How does a small protein grip a surface made of helices and a short exposed strand? The site considered here, on the molecular chaperone TorD from Sutterella sp. AM11-39, mixes greasy side chains, charged ones and bare backbone, each calling for different chemistry. The binder is a 121-residue nanobody.

The target sequence: MKQAYMDVVMKDRDAWNFHERAAKGADMIADWLADGAGEDKEETAAADFARAFLGAGVVNQVAAYPFESVYTSPTRLVMQDAYEAVRQLYHKYGFVKSEDCDLHEDHIALEIQFLAHLSGRAAKLFEEGKEAEACDVLRLQKTFIETHIENWVSRFCDDIRACPVSPFYKGWSYILEGFVFTLKGAIEDMLQECPS

The starting nanobody: QVQLQESGGGLVQAGGSLRLSCAASGRDISNMEMGWYRQAPGKERELVATIIGNTFGFYADSVRGRFTIARDNAKNTVYLQMNSLNPEDTAVYYCNARDLLFGPGRGDDYWGQGTQVTVSS

Here is the predicted structure of the unmutated complex.
Amino acid sequence: MKQAYMDVVMKDRDAWNFHERAAKGADMIADWLADGAGEDKEETAAADFARAFLGAGVVNQVAAYPFESVYTSPTRLVMQDAYEAVRQLYHKYGFVKSEDCDLHEDHIALEIQFLAHLSGRAAKLFEEGKEAEACDVLRLQKTFIETHIENWVSRFCDDIRACPVSPFYKGWSYILEGFVFTLKGAIEDMLQECPS
Amino acid sequence: QVQLQESGGGLVQAGGSLRLSCAASGRDISNMEMGWYRQAPGKERELVATIIGNTFGFYADSVRGRFTIARDNAKNTVYLQMNSLNPEDTAVYYCNARDLLFGPGRGDDYWGQGTQVTVSS
Repeated sequence: MKQAYMDVVMKDRDAWNFHERAAKGADMIADWLADGAGEDKEETAAADFARAFLGAGVVNQVAAYPFESVYTSPTRLVMQDAYEAVRQLYHKYGFVKSEDCDLHEDHIALEIQFLAHLSGRAAKLFEEGKEAEACDVLRLQKTFIETHIENWVSRFCDDIRACPVSPFYKGWSYILEGFVFTLKGAIEDMLQECPS
Repeated sequence: QVQLQESGGGLVQAGGSLRLSCAASGRDISNMEMGWYRQAPGKERELVATIIGNTFGFYADSVRGRFTIARDNAKNTVYLQMNSLNPEDTAVYYCNARDLLFGPGRGDDYWGQGTQVTVSS
């Protein structure tokens, strides 16, 4: 599992050329993985994850806590207004976190999974000929990006890149920025063909 | 290609529970959107639940709070735990796999043969 995780970019390098930032990030990851200095890349990536995203072992250093509420609340604490807003939004649209998931609802992983769910749902509605409903899902998806992703993702990615870690997660920070920009553009293009 | 085989359907009394399984072969489902759909006689196939990753699911309003979708990537299998069943849940239940979509578009669907669930009053 860890080896498959480490290899995901290398398996289909060209898939990451959809945006110049994503390509930059994929190159950083590929270059780091190819550096055969005898380093255990999996062990380094695990330590980097804890240092960058959990704040482990780092005193008075930058950490990139992966929660919207950390970046959008005056106190920079988890489980603040953004957490409640996305939790209520998930509930409204039928999305439920499993009982054994320890991630708070405003964690970047869950917010990205929500976008993926919305993409799949819109595609299914279009296939079923339910164009108006599909377009409403795209509008929800665009609104979610604008109000719950773009409000903090650049600062989060800047913090990742400022962390004293190897290039692995720094490369992923560029991929994340490229993905968000590309996804929003694709949604906007599709919405031009939707009824008002 | 992925092949999907459902099991665990049957006859159950109202208020009872069933657990459906969907075993996948031919491809690793860990990076796919997995789902359960159902079709009652004379009705269109409708979405019941989908899951991306191991932790975050979508549920139709009619089943939310009663049904739980889960996956076990090590067994290449997806489950639907169905609690508090009522006769309106009677249908053929289909497993679905779809490539993840991160933007608008169309992915290929893969479907199982279905398993009958019958809820008697």

Residues are numbered sequentially along each chain, without antibody numbering. Every structure and outcome here is computed, and none is measured. At the start, the nanobody's CDR2 loop runs along target residues G94 to S98, while CDR3 reaches toward target F179 and the charged pair K124 and E127. Each step mutates the parent sequence, the best design so far.

## Step 1: F58H

What happens if a CDR2 ring turns polar? Binder F58 rests against target G94 and F95. F58H comes out ahead in the prediction and is carried forward. Histidine keeps that packing and adds a hydrogen bond to the backbone of target Y93, so this spot seems to suit a ring that can also donate a hydrogen bond.

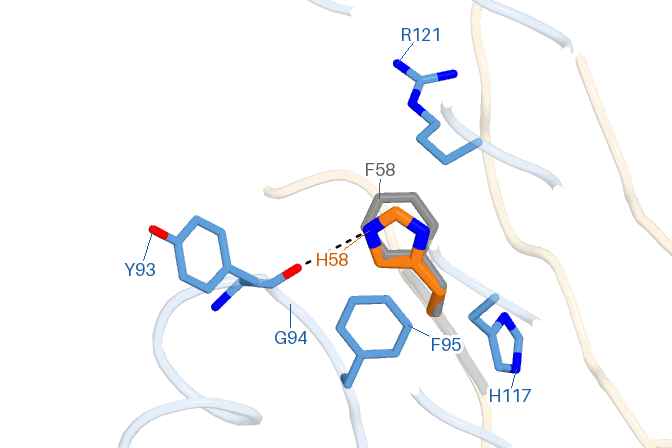
F58H near target Y93, G94 and F95, with the old side chain gray, the new one orange and target residues blue. The close-ups each come from a single predicted structure, whose polar contacts are dashed; the text follows the consensus of the predictions, so the two can differ.

## Step 2: R98Q

Does CDR3 need its charge at position 98? Binder R98 forms a salt bridge with target E127 but also lies against the like-charged K124. R98Q scores below the parent sequence and is dropped. Glutamine hydrogen-bonds to K124 and the backbone of target G120, but the salt bridge goes, and binder F56 loses some contacts. Those losses may outweigh the relief from repulsion.

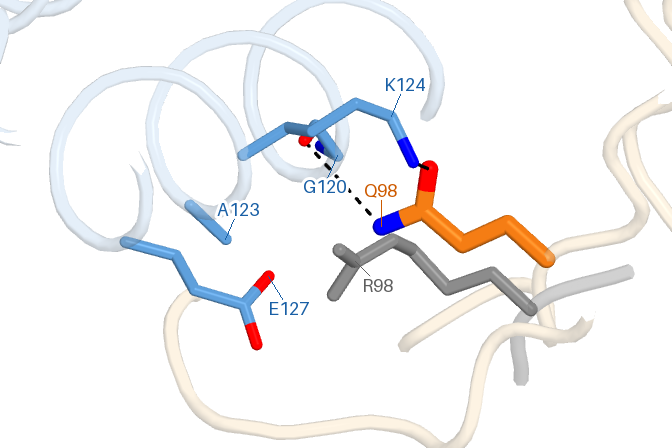
R98Q beside target G120, K124 and E127.

## Step 3: G53S+H58W+R98Q

How does that glutamine fare alongside two CDR2 mutations? Binder G53 has no steady contact, H58 touches target Y93, G94 and F95, and R98 pairs with E127. The trio is predicted to boost binding and becomes the parent sequence.

S53 hydrogen-bonds to target Q113, W58 keeps the bond to Y93 while reaching R121, and Q98 bonds to K124. Since R98Q alone fell behind, the gain probably involves the CDR2 mutations, though neither is isolated.

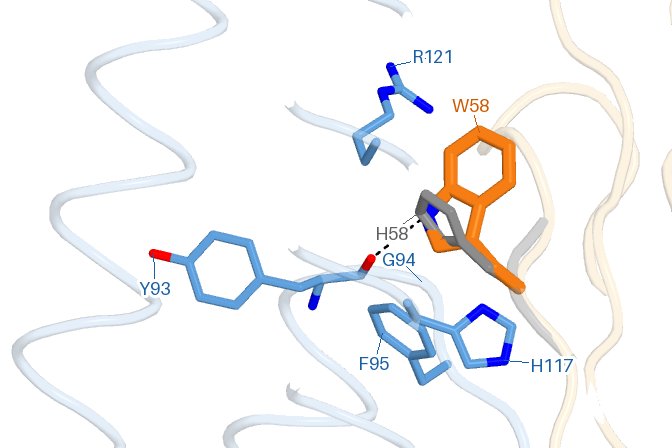
H58W among target Y93, G94, F95, H117 and R121.

## Step 4: I51L+L100H+F102Y

Can CDR3 take more polar side chains, with a small CDR2 swap alongside? Binder I51 grazes target H117, L100 grazes A116, and F102 sits against I112, A116 and F179. The variant comes out far behind in the prediction. None of the new residues holds a steady contact. A hydroxyl may be unwelcome on F102's nonpolar patch, but the other mutations could share the blame.

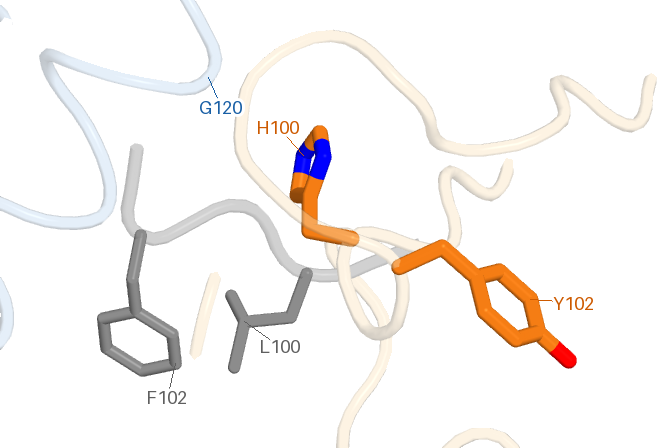
F102Y and L100H near target G120, with the old binder overlaid on the new pose.

## Step 5: Y59G

Does a residue that bonds through its backbone need a side chain? In CDR2, Y59 pairs backbone to backbone with target G94 and leans on V96. Y59G is predicted to diminish binding sharply, and no reliable pose emerges. Glycine could make the same bond, so the tyrosine probably matters for covering V96 or holding the strand in shape.

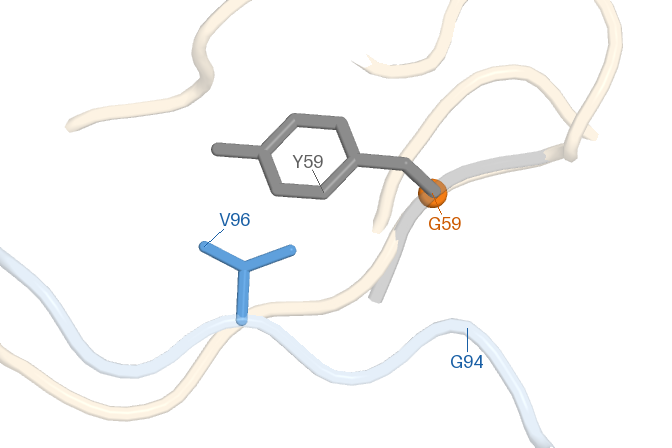
Y59G near target G94 and V96, overlaid on the parent's pose.

## Step 6: T50R+I52V+T55A

What if CDR2 grows at one position and shrinks at two? Binder T50 hydrogen-bonds to target H117, I52 touches A116 and H117, and T55 contacts S98 and C101 while bonding to Q113. This design scores far below the parent sequence. R50 only rests on H117, V52 no longer reaches A116, and A55 loses the bond to Q113. Several small losses plausibly add up.

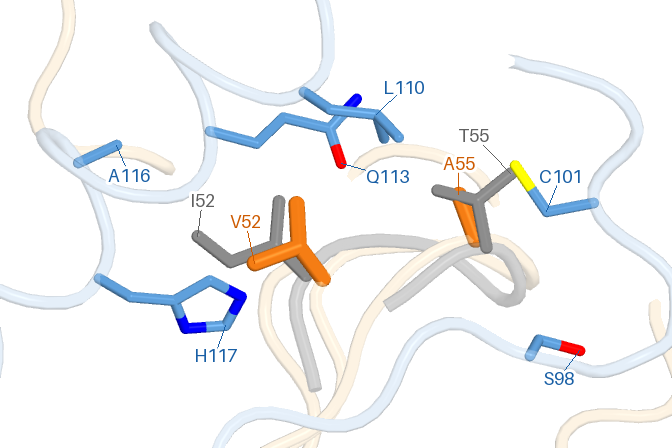
T55A and I52V with target S98, C101, Q113, A116 and H117.

## Step 7: Y59D+L100M+L101M

Can aspartate and two methionines stand in? Binder Y59 lies on target G94 and V96, while in CDR3, L100 brushes A116 and L101 touches S119. The prediction puts the variant far behind, without a dependable pose. Given Y59G, losing the tyrosine could be explanation enough, although the methionines are not tested separately.

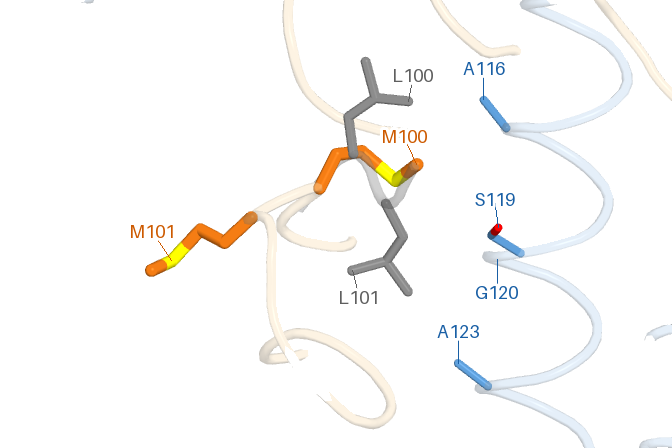
L101M and L100M near target A116, S119 and G120, overlaid on the parent's pose.

## Step 8: W58D

Would a small acid serve at position 58? Binder W58 bonds to the backbone of target Y93 and covers G94, F95 and R121. W58D scores far below its parent, and the model cannot place it confidently. Aspartate might seem a partner for R121, but it has neither a ring nor a side-chain donor, which likely matters more.

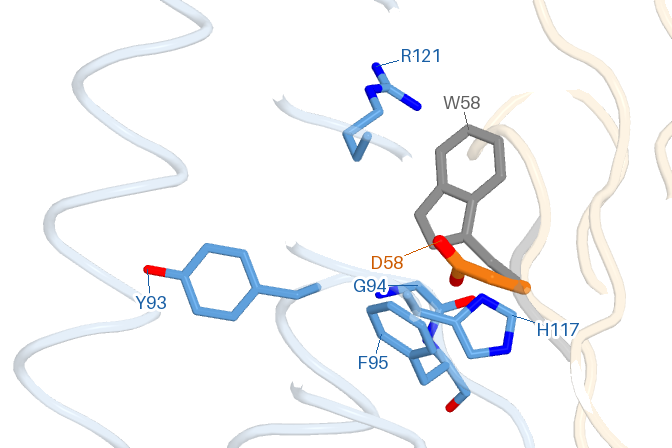
W58D near target Y93, F95 and R121, overlaid on the parent's pose.

## Step 9: F56Y

Is there room for one more hydroxyl? Binder F56 nestles in a pocket lined by target Y90, F95, V96, K97, L110, Q113 and F114. F56Y is predicted to diminish binding greatly, leaving no trustworthy pose. The hydroxyl may crowd this largely nonpolar pocket or be buried without a partner.

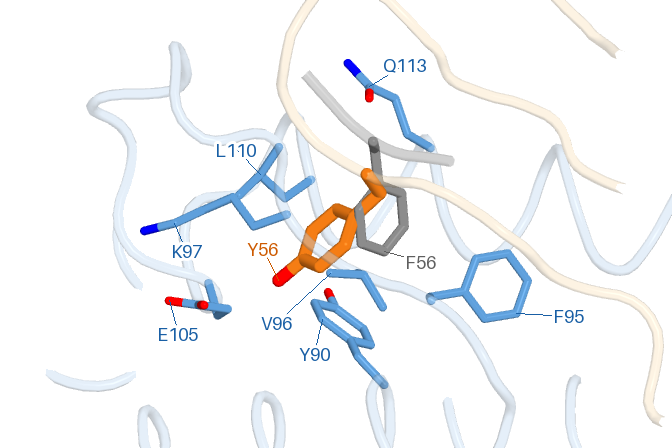
F56Y with target Y90, F95, V96, L110 and Q113.

## Step 10: F56L+W58L+Q98G

What about three smaller side chains? Binder F56 fills the pocket, W58 covers target G94 and F95, and Q98 bonds to K124. Together the mutations come out far behind in the prediction, with no settled pose. Losing the ring at 58 is a plausible cause, as with W58D, but this step cannot judge any one mutation.

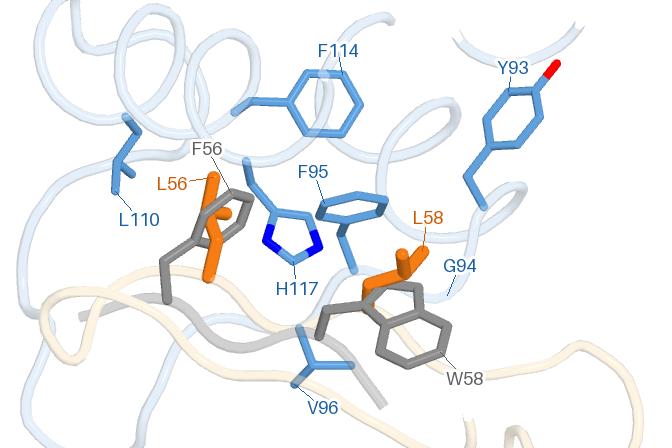
F56L and W58L near target Y93, F95, L110 and F114.

## Step 11: F56W+L100I+L101N

How does a larger ring fare, with two CDR3 swaps? Binder F56 reaches target F114 in the pocket, L100 skims A116, and L101 meets S119. The result scores far below the parent sequence. W56 keeps most pocket contacts but misses F114, I100 still skims A116, and N101 has no steady partner. Tryptophan may be too bulky to seat well, though the CDR3 mutations cloud that reading.

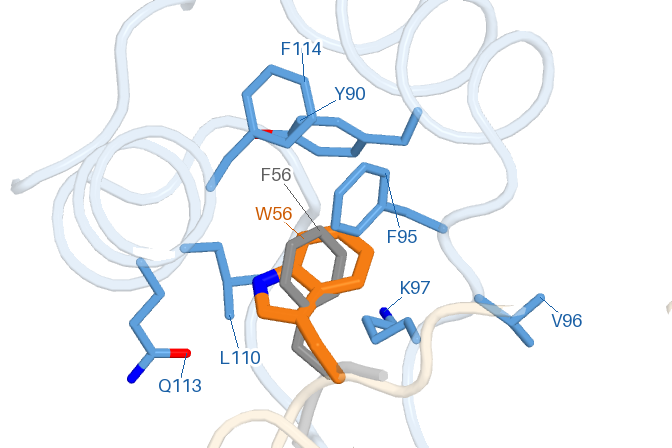
F56W among target Y90, F95, L110 and F114.

## Step 12: T50I+L101S+G105D

What if polarity moves from CDR2 to CDR3? Binder T50 bonds to target H117, L101 touches S119, and G105 just reaches A123. The set is predicted to diminish binding steeply, and the pose shifts. I50 lies against H117 without a hydrogen bond, S101 and D105 find no steady contact, and binder S53 loses Q113. Replacing glycine might reshape CDR3, but the cause is unresolved.

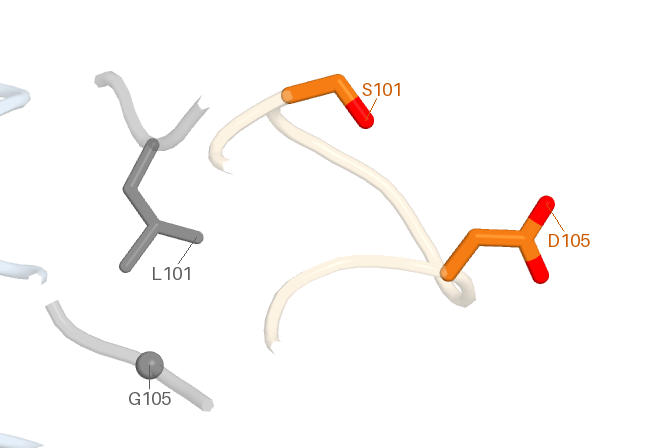
L101S and G105D, with the old binder overlaid on the new pose and no target residue close enough to draw.

## Step 13: S53G+F56Y+D109N

Does tyrosine behave differently in new company? Binder S53 bonds to target Q113, F56 occupies the pocket, and D109 in CDR3 sits near the like-charged E127. This variant lands far behind in the prediction and has no convincing pose. F56Y did the same alone, so any benefit from removing the charge is hidden.

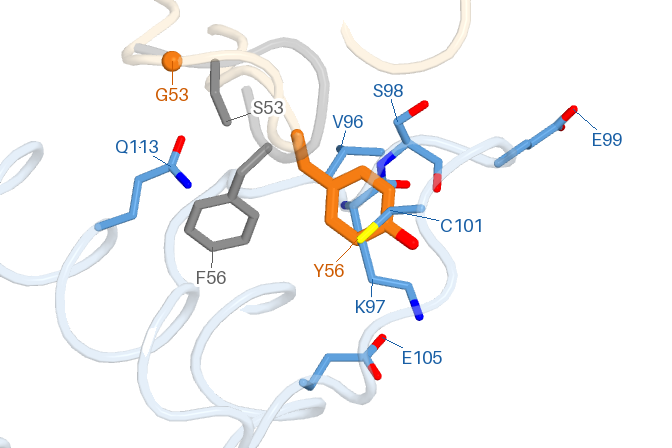
F56Y and S53G near target V96, K97, S98 and Q113, overlaid on the parent's pose.

## Step 14: T55L+F56L+G103P

What do two leucines and a proline do? Binder T55 contacts target S98, C101 and Q113, F56 sits in the pocket, and G103 in CDR3 grazes S119 and L183. The combination scores above the parent sequence and replaces it.

L55 keeps the backbone pairing with S98 and spreads onto target A109 and L110. L56 still touches Y90, K97, L110 and F114, and its backbone bonds to Q113 and H117. P103 hardly meets the target, but neighboring F102 gains target F18, T182 and L183. The leucines may share out the nonpolar surface while proline steadies CDR3, though none can be credited alone. Leucine at 56 is evidently workable in this setting.

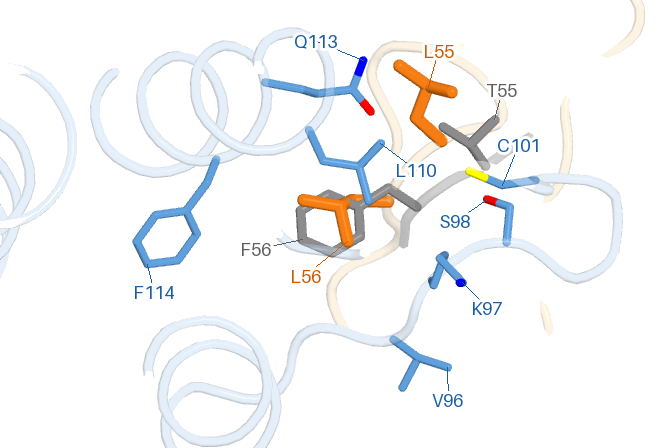
F56L and T55L among target S98, C101, L110, Q113 and F114.

## Step 15: I29L

Does a swap in CDR1 register? Binder I29 has no steady target contact. I29L scores about level with the parent sequence, which stays. Leucine makes no contact either, and the few contacts that come and go elsewhere may simply be marginal.

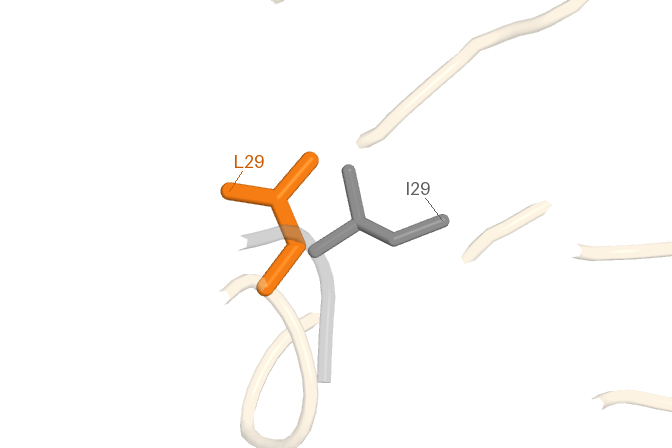
I29L, with no target residue close enough to draw.

## Step 16: L101P

Can CDR3 take another proline? In the current parent, L101 no longer holds a steady contact. L101P comes out roughly even in the prediction and is not kept. Proline also stays clear of the target, suggesting that this side chain now matters little.

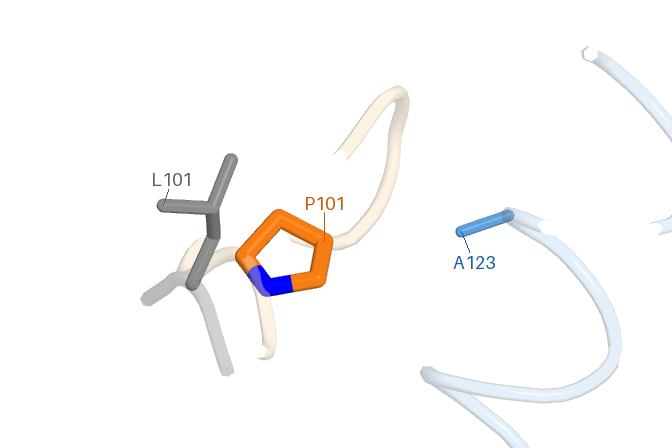
L101P near target A123.

## Step 17: I29L+M32Y+D108E

Do mutations away from the contact surface add up? Binder I29 and M32 in CDR1 and D108 in CDR3 all lack steady target contacts. Predicted binding is about unchanged, and the parent sequence stands. None of the replacements gains a steady contact, which probably explains the tie.

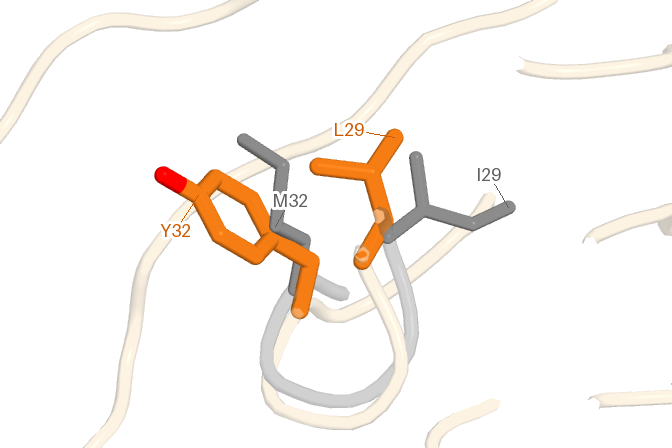
I29L and M32Y, with no target residue close enough to draw.

## What the target wants

The best design comes from step 14 and carries G53S+T55L+F56L+F58W+R98Q+G103P. It scores far above the start, with a confidently predicted interface.

Its sequence: QVQLQESGGGLVQAGGSLRLSCAASGRDISNMEMGWYRQAPGKERELVATIISNLLGWYADSVRGRFTIARDNAKNTVYLQMNSLNPEDTAVYYCNAQDLLFPPGRGDDYWGQGTQVTVSS

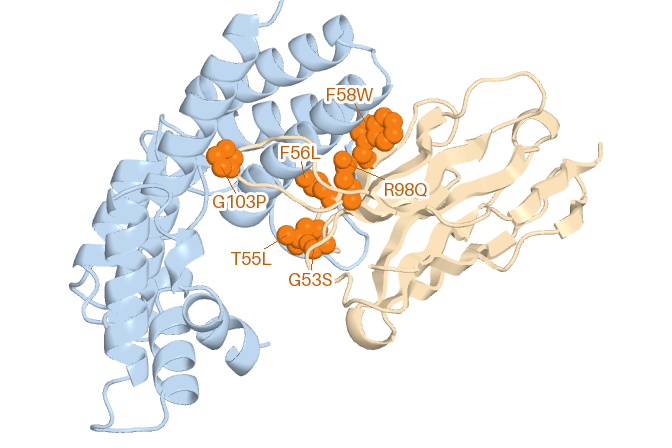
The final complex, with the target pale blue, the binder pale orange and side chains that differ from the start as orange spheres.

The predictions favor a CDR2 whose backbone pairs with target G94, V96 and S98 through binder positions 59, 57 and 55. They favor tyrosine at 59, a ring with a hydrogen-bond donor at 58, and a nonpolar side chain of moderate size at 56. The best design pairs leucines at 55 and 56, with I52 against target H117 and S53 bonding to Q113, though these choices were only tested in combination.

In CDR3, F102 and P104 cover the nonpolar patch around target F179, L183 and M190, while R106 pairs with E127. Q98 bonds to K124 but comes out ahead only with other mutations.

The predictions argue most clearly against tyrosine at 56, aspartate at 58 and glycine at 59. Tryptophan at 56 and tyrosine at 102 are suspect on weaker evidence, and the swaps tried at positions without target contacts, made on their own, offer no predicted gain.